Nanobody variants against a Glaciecola flavodoxin

The target was flavodoxin from an unclassified Glaciecola, or possibly one domain of it: MNQAELHALQQPISHYARVLYCVYLQPHANVLSGASEPIKNKAIGKLLGDQYNTFTQGRQINSVIQELIDVGLVNINAKTDLSRSIQDQRVALPLMVLKDDAYQILHGAIAPMHGQWLPDETLYQELSSLVGLIDKSYTLEDVGEFVAYWLGRPQNRFTLFQWTQKFVLQRKQFAQRGNRQQTAQTVIGSQQVKTTAGIVADDKTRALVEKYNKPNNED

The starting nanobody was: EVQLVESGGGLVQAGGSLRLSCAASGFTFSSYNMYWYRQAPGKEREWVAAILKSGKGLYADSVKGRFTISRDNSKNTVYLQMNSLKPEDTAVYYCNVNLGPRGGRPLNYWGQGTQVTVSS

Predicted complex (target, then binder):
């Protein structure tokens, strides 16, 4: 719970709204996306009910959600209609601090290649493992060759994820050509990793695919 | 296309004032709460202020009493009036809106940011 959330919770809202946010919504929200779990009216009704009050009507629950919207703790899409049940829909928690917005950095902007481009180092290492690239090292010359090719194609516009993926695939192609007698050069990215041939992808690689492919499933 | 464009940043001496603007487009501006964040070099992005649909402002403790957030729904613009500026206010300031979930994914948008530098 951060300062922004605490300030909003101190606004003149019902104690039901504070309980809904602090017990049901915020603790189970996705820290990468800022989305709640699907709304379950029965579970909320059980949480908010006490010895004096029963919360069984969706209208009562949506009224509490509206209080949270009005103070900036929760948001819904403009197409969502709070006069109707929002059972199984998610809400956004705009004031929750997310882990680094890696999703927006990697996927949020489409741009042509530029002369100072570098791959995203964390993504490069993870994708290299996924495609079985053993020697993950690269030099400024490797990046320069990749950049020079794509500078000639300004109509091709991609996200940082897609550019990094293309760079990984190019590195794999060069490794497959078998000419690896290079003079010593300054390596600017990724530690060299030596693995035994035939090693299968590990749990980190599987988690990576799930981590970065999650938004493709929501459209 | 949702766009947020910040402006009004610059260099100012301690004790001075700046007014930041955020021009918004591509959504129904009056339907959403809007937010200002800032990020100083080597630090995590931090919340500065929120402007609610009602026109009420919420403020971080570090800026309360010095900063005033406002909105003009006719111009689709959010303002941040920053008075009594301190060197610790030096940061890139970002405008932000969250349009809620679409297909279960929150639609969270950021501007490119505007630099504020406060000299001693």
């Amino acid at each position: 719970m951060n300062q922004a959330e605490l300030h909003a919770l101190q606004q003149p809202i019902s104690h039901y709204a504070r309980v809904l946010y602090c017990v049901y919504l915020q603790p189970h929200a996705n820290v990468l996306s800022g989305a709640s779990e699907p709304i379950k009216n029965k579970a909320i009704g059980k949480l908010l009910g006490d010895q004096y009050n029963t919360f069984t009507q969706g209208r009562q629950i949506n009224s509490v959600i509206q209080e949270l919207i009005d103070v900036g703790l929760v948001n819904i899409n403009a197409k969502t209609d709070l006069s109707r049940s929002i059972q199984d829909q998610r809400v956004a928690l705009p004031l929750m601090v997310l882990k680094d917005d890696a999703y927006q950095i990697l996927h949020g902007a489409i741009a042509p290649m530029h002369g100072q481009w570098l791959p995203d180092e964390t993504l490069y290492q993870e994708l290299s493992s996924l495609v079985g690239l053993i020697d993950k090292s690269y030099t400024l010359e490797d990046v320069g060759e990749f950049v020079a090719y794509w500078l000639g194609r300004p109509q091709n516009r991609f996200t940082l994820f897609q550019w990094t993926q293309k760079f990984v695939l190019q590195r794999k192609q060069f490794a497959q050509r078998g000419n690896r007698q290079q003079t010593a050069q300054t390596v600017i990215g990724s530690q060299q990793v030596k693995t035994t041939a035939g090693i299968v992808a590990d749990d980190k690689t599987r988690a990576l695919v799930e981590k970065y492919n999650k938004p493709n499933n929501e459209d | 296309e949702v766009q947020l464009v910040e402006s009004g940043g610059g260099l100012v001496q301690a004790g001075g004032s700046l007014r930041l603007s955020c021009a918004a487009s591509g959504f129904t501006f009056s339907s959403y709460n809007m937010y200002w964040y800032r990020q100083a070099p080597g630090k995590e992005r931090e919340w500065v202020a929120a402007i609610l649909k009602s026109g009420k402002g919420l403020y971080a403790d570090s800026v309360k009493g010095r900063f005033t957030i406002s909105r003009d729904n006719s111009k689709n613009t959010v303002y941040l009036q920053m008075n009594s500026l301190k060197p610790e206010d030096t940061a890139v300031y970002y405008c932000n809106v969250n349009l809620g979930p679409r297909g279960g994914r929150p639609l969270n948008y950021w501007g490119q940011g505007t630099q504020v530098t406060v000299s001693s």

The site combined helical target residues, including Ala4, His7, Val71, Pro94 and Leu95, with loops around Ala35, Asn75 and Arg90. The binder's CDR1 lay by target Gly72 and Asn75, CDR2 by Gln11 and Val71, and CDR3 along Arg90 to Pro94. Numbering is sequential along each chain and follows no antibody scheme.

All structures and outcomes here came from computation, with no affinity measured. Each variant was made from the template, meaning the best design up to that point, and compared with it. All changes were to the binder.

Changing proline 101 to valine and glycine 104 to leucine, both in CDR3, made predicted binding stronger. Val101 kept proline's contacts with target Arg90, Val91 and Ala92 and exchanged Ile76 for Ala35. Leu104 rested against Arg90, which glycine had only grazed. The binder shifted, its Lys53 gaining a salt bridge to target Asp70 while its Pro106 left Ala35 and Ala92. Better nonpolar packing may have helped, though neither change was tested alone. This variant became the template.

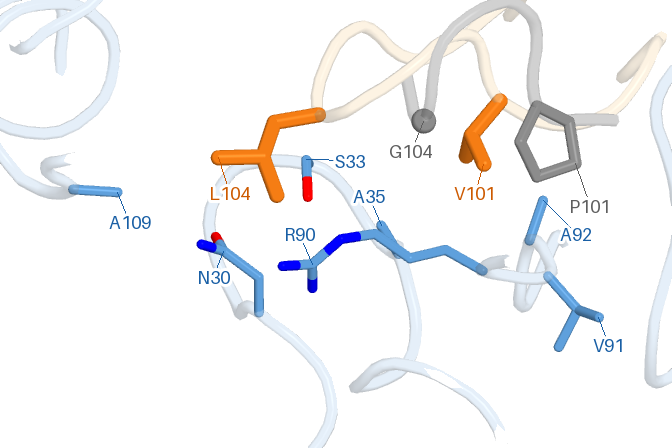
Proline 101 to valine and glycine 104 to leucine near target Ala35 and Arg90, with old side chains gray, new ones orange and target residues blue. Each close-up shows one of several predicted models, with close polar atoms joined by dashes; the description keeps to bonds found in a majority of the models.

The binder with leucine 52 to serine, lysine 56 to proline and leucine 104 to glycine was predicted to fall far short of the template. In CDR2, Ser52 lost leucine's hydrophobic contact with target Val71, and Pro56 could not replace lysine's hydrogen bond to Gln11. Gly104 gave up most contact with Arg90, and the salt bridge to Asp70 disappeared. Any of these losses could have contributed.

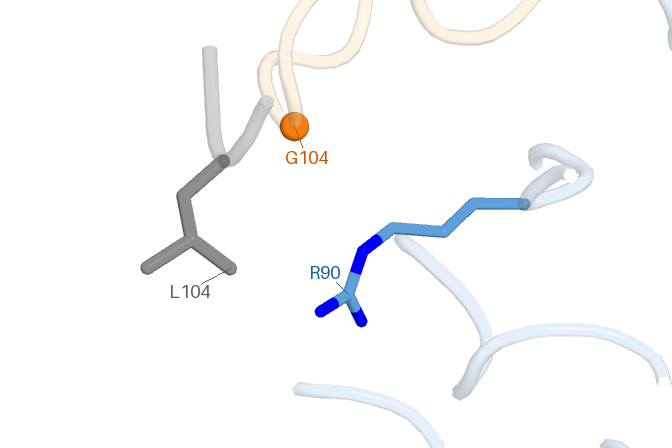
Leucine 104 to glycine beside target Arg90.

Changing leucine 52 to glutamine and leucine 104 to isoleucine was highly unfavorable for predicted binding. The leucines had lain against target Val71 and Arg90 respectively, but this variant could not be placed reliably. Glutamine, like serine, may have been too polar a partner for Val71.

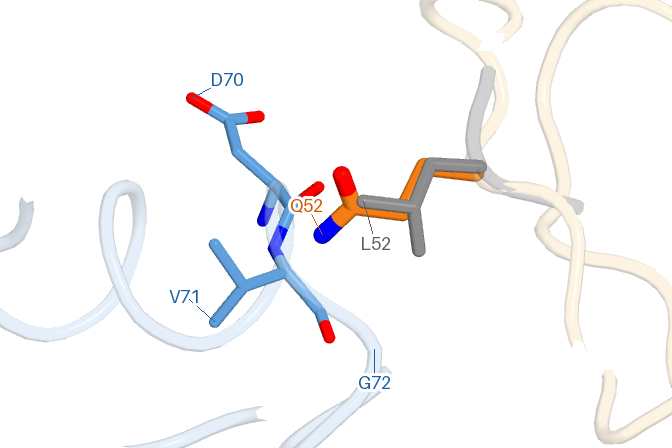
Leucine 52 to glutamine, overlaid on the earlier pose by target Asp70, Val71 and Gly72.

Changing arginine 102 to serine, glycine 103 to leucine and proline 106 to tyrosine was predicted to leave a much poorer binder. Of these CDR3 residues, only Pro106 had made a firm contact, with target Ser33. Replacing a glycine and a proline could have reshaped the loop, but no dependable structure emerged to show this.

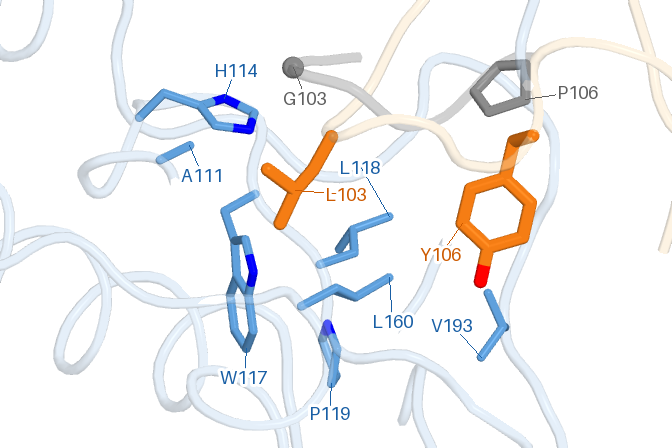
Proline 106 to tyrosine and glycine 103 to leucine, with target His114, Trp117 and Leu118.

Introducing leucine 99 to aspartate, glycine 100 to asparagine and proline 106 to asparagine was a large setback for modelled binding. Binder Leu99 and Gly100 had skimmed the target loop around Asn75 to Asn77, where new polar groups might have been costly to bury. The variant's position was too uncertain to assign contacts.

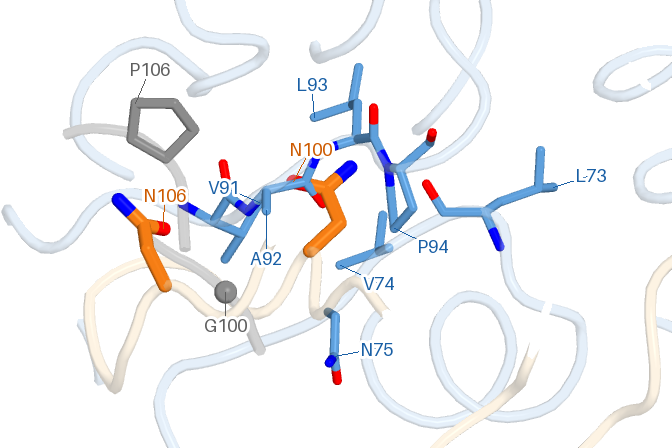
Glycine 100 to asparagine and proline 106 to asparagine, overlaid on the earlier pose by target Asn75, Ala92 and Pro94.

Changing tyrosine 32 to phenylalanine, glycine 103 to asparagine and arginine 105 to glutamate made predicted binding much weaker. The binder shifted, with Phe32 in CDR1 still against target Asn75 and now also against Ala78. Neither Asn103 nor Glu105 held a lasting contact, but their predecessors had touched little, so the contacts did not explain the drop.

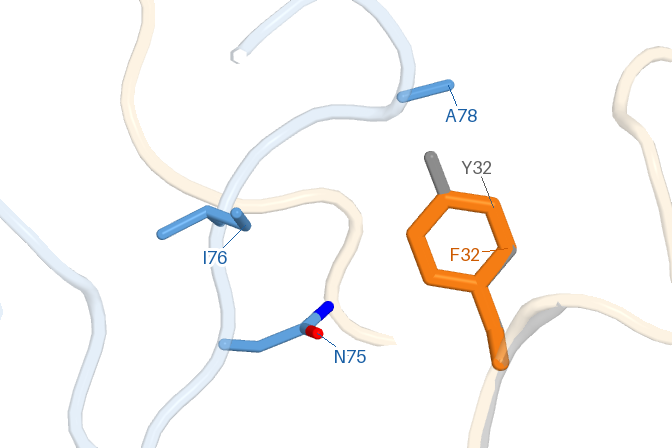
Tyrosine 32 to phenylalanine beside target Asn75, Ile76 and Ala78.

The binder with tyrosine 32 to asparagine, glycine 103 to serine and leucine 104 to glycine was predicted to outbind the template. The amide of Asn32 hydrogen-bonded to target Asn75, where the ring had only rested. Ser103 bonded to the backbone of target Gln116, while Gly104 loosened the contact with Arg90. As the binder shifted, its Arg105 formed a salt bridge with target Asp120, and its framework Trp110 met target Leu98 and Lys99. These gains plausibly outweighed the lost leucine. All three changes entered the template, returning position 104 to its starting residue.

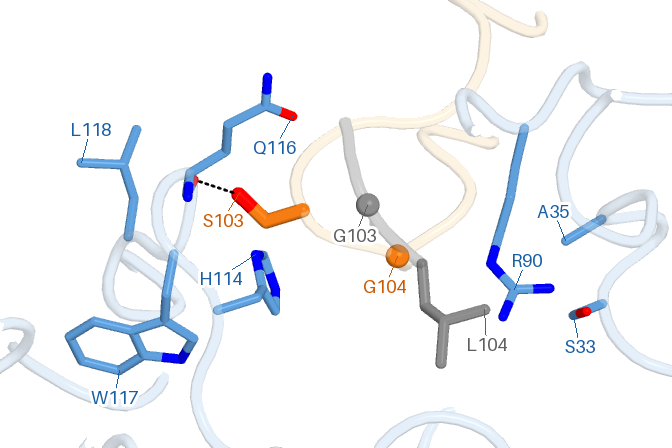
Glycine 103 to serine and leucine 104 to glycine near target Arg90 and Gln116.

Changing glycine 100 to glutamine and arginine 102 to glycine was strongly unfavorable for computed binding. Binder Arg102 had sat near target Lys79, so removing its positive charge might have eased repulsion. Glutamine may have crowded the target's Asn75 loop, or the new glycine may have loosened CDR3, but without a reliable placement the cause stayed open.

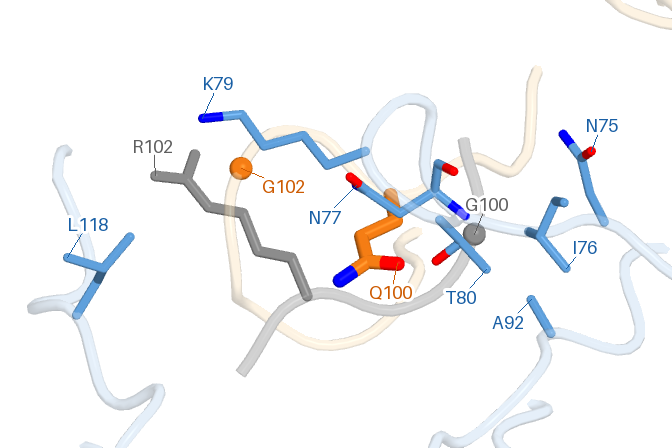
Glycine 100 to glutamine and arginine 102 to glycine, overlaid on the earlier pose by target Asn75 and Lys79.

Changing asparagine 33 to leucine, lysine 56 to glutamine and arginine 105 to tyrosine was predicted to leave a poorer binder. Leu33 touched target Gly72 but lost asparagine's hydrogen bond to the Ile69 backbone, whereas Gln56 preserved the bond to Gln11. Tyr105 lay against target Leu106, Asp120 and Leu160, bonding to Thr164 and the Leu160 backbone. The salt bridges to Asp120 and Asp70 both vanished, and the new contacts apparently did not compensate.

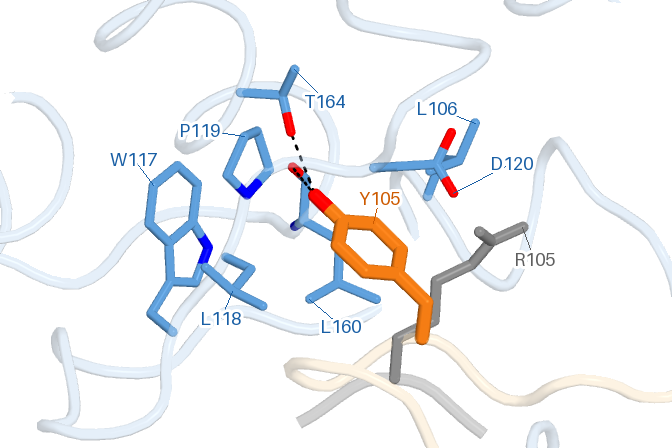
Arginine 105 to tyrosine among target Leu106, Asp120, Leu160 and Thr164.

Introducing arginine 102 to leucine and arginine 105 to tyrosine was a setback for predicted binding. Leu102 reached target Leu130, with no charge left to repel Lys79, and Tyr105 traded the Asp120 salt bridge for contacts with target Leu106, Leu123 and Glu126. The binder moved and made new framework contacts, but its Trp110 left target Leu98, Lys99 and Asp100. The added hydrophobic contact seemed a poor exchange.

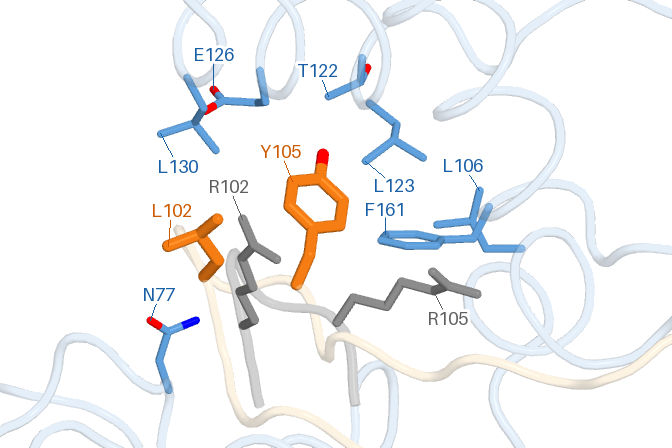
Arginine 102 to leucine and arginine 105 to tyrosine near target Leu123, Glu126 and Leu130.

Changing arginine 102 to tryptophan and arginine 105 to tyrosine made modelled binding weaker. The rings met target Leu127 and Leu123 respectively. The Asp120 salt bridge went again, along with binder Lys56's bond to Gln11 and part of the Trp110 contact. Every Tyr105 variant lost that bridge and fared worse, suggesting that the charge mattered, although the change was never isolated.

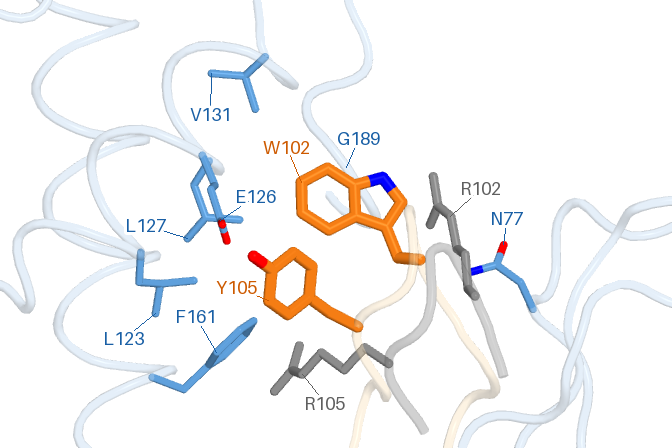
Arginine 102 to tryptophan and arginine 105 to tyrosine near target Leu123 and Leu127.

The binder with tyrosine 35 to glycine, tyrosine 59 to threonine and leucine 99 to phenylalanine was predicted to underperform the template by a wide margin. Tyr35 in CDR1 had hydrogen-bonded to the target's Gly72 backbone and pressed against Pro94 and Leu95, while the other two residues made only glancing contact. Glycine had no side chain for either role, a plausible cause, though the variant's placement was unresolved.

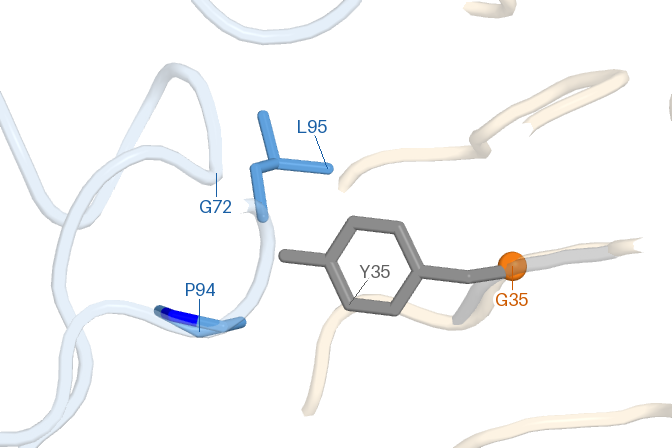
Tyrosine 35 to glycine, overlaid on the earlier pose by target Gly72, Pro94 and Leu95.

Changing tyrosine 35 to aspartate and asparagine 108 to leucine was very unfavorable for predicted binding. Asn108 in CDR3 had only brushed target Val97 and Asp100. No trustworthy arrangement emerged, but a short, charged aspartate would be expected to suit the nonpolar Pro94 and Leu95 poorly.

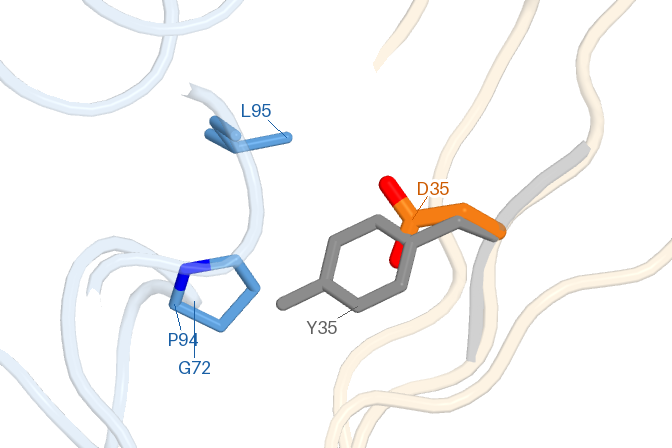
Tyrosine 35 to aspartate, overlaid on the earlier pose by target Gly72, Pro94 and Leu95.

Changing leucine 52 to serine, valine 101 to isoleucine and asparagine 108 to aspartate was predicted to leave a far poorer binder. The changes removed target Val71's hydrophobic partner, enlarged the residue fitted against Ala35 and Arg90 to Ala92, and put an acid where asparagine had approached target Asp100. Each could have hurt, and the model was too uncertain to separate them.

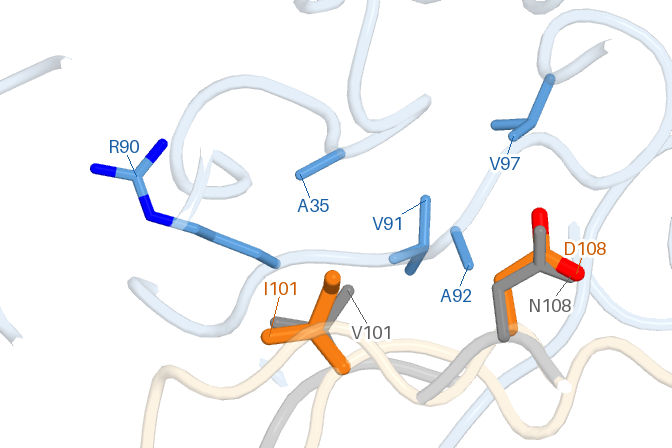
Valine 101 to isoleucine and asparagine 108 to aspartate, overlaid on the earlier pose by target Arg90, Ala92 and Val97.

Introducing tyrosine 35 to threonine and glycine 100 to tyrosine was a major setback for computed binding. The binder adopted a different pose, in which Thr35 retained none of tyrosine's contacts with target Gly72, Pro94 and Leu95. Tyr100 leaned on Ala92, which glycine had only skimmed, but a ring there apparently could not stand in for the one removed.

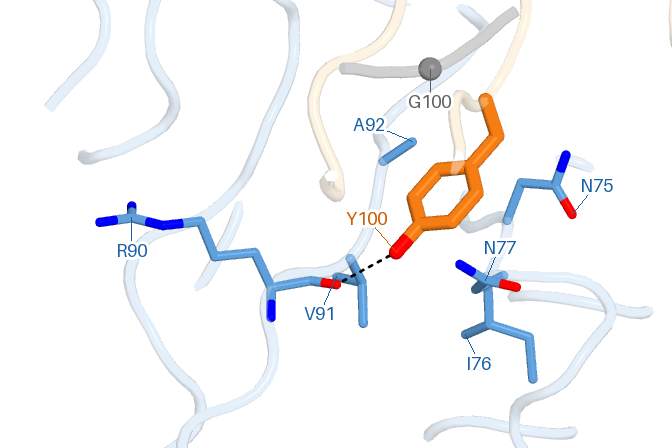
Glycine 100 to tyrosine near target Asn75, Val91 and Ala92.

Changing asparagine 98 to tyrosine and arginine 102 to tyrosine made predicted binding much weaker. Asn98 in CDR3 had touched target Pro94 and bonded through its own backbone to Asn75. Tyr98 instead bonded to the target's Ser33 backbone and covered Ala92, Pro94 and Val97, while Tyr102 scarcely reached Asn77. Binder Tyr35 lost its Gly72 bond and Pro94 contact, suggesting that the larger residue at 98 had displaced it.

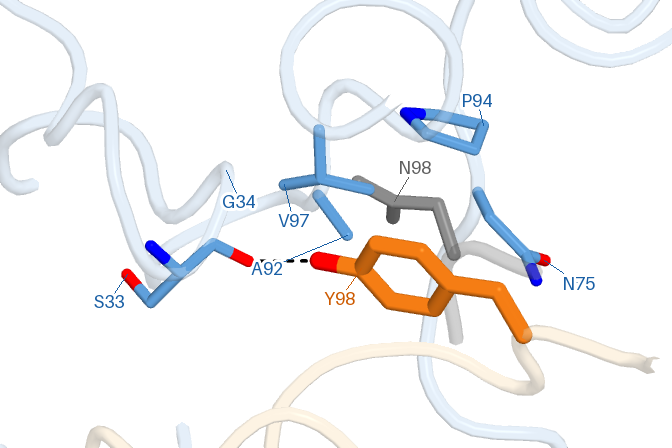
Asparagine 98 to tyrosine among target Ser33, Asn75, Ala92, Pro94 and Val97.

The best design overall carried tyrosine 32 to asparagine, proline 101 to valine and glycine 103 to serine. It was predicted to bind far better than the start, with a confidently modelled interface. Its sequence was: EVQLVESGGGLVQAGGSLRLSCAASGFTFSSNNMYWYRQAPGKEREWVAAILKSGKGLYADSVKGRFTISRDNSKNTVYLQMNSLKPEDTAVYYCNVNLGVRSGRPLNYWGQGTQVTVSS

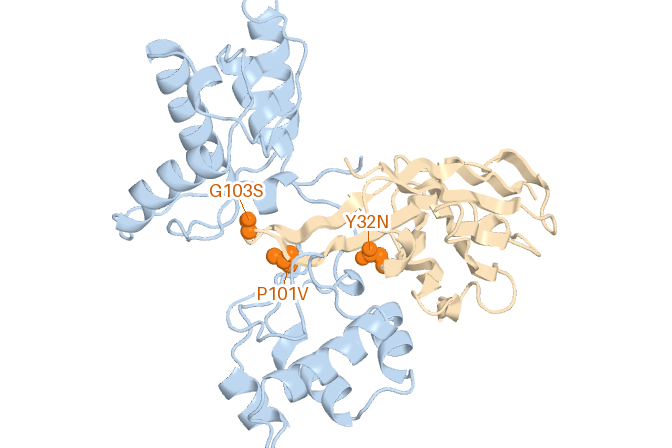
The final complex, with the target pale blue, the binder pale orange and side chains that differ from the start as orange spheres.

The predictions favored a binder with Tyr35 bridging the target's Gly72 backbone and the Pro94 and Leu95 patch, a compact Asn98 beside it, and nonpolar Leu52 and Val101 against target Val71 and Arg90 to Ala92. Around these, they favored small hydrogen-bonding side chains at binder positions 32, 33 and 103, a hydrogen-bond partner for target Gln11 at 56, and positive charges at 53 and 105 facing target Asp70 and Asp120. Because changes always came in groups, these preferences remain inferences. The predictions argued against replacing Tyr35, making position 52 polar, enlarging positions 98 or 100, and trading the Arg105 salt bridge for aromatic contact.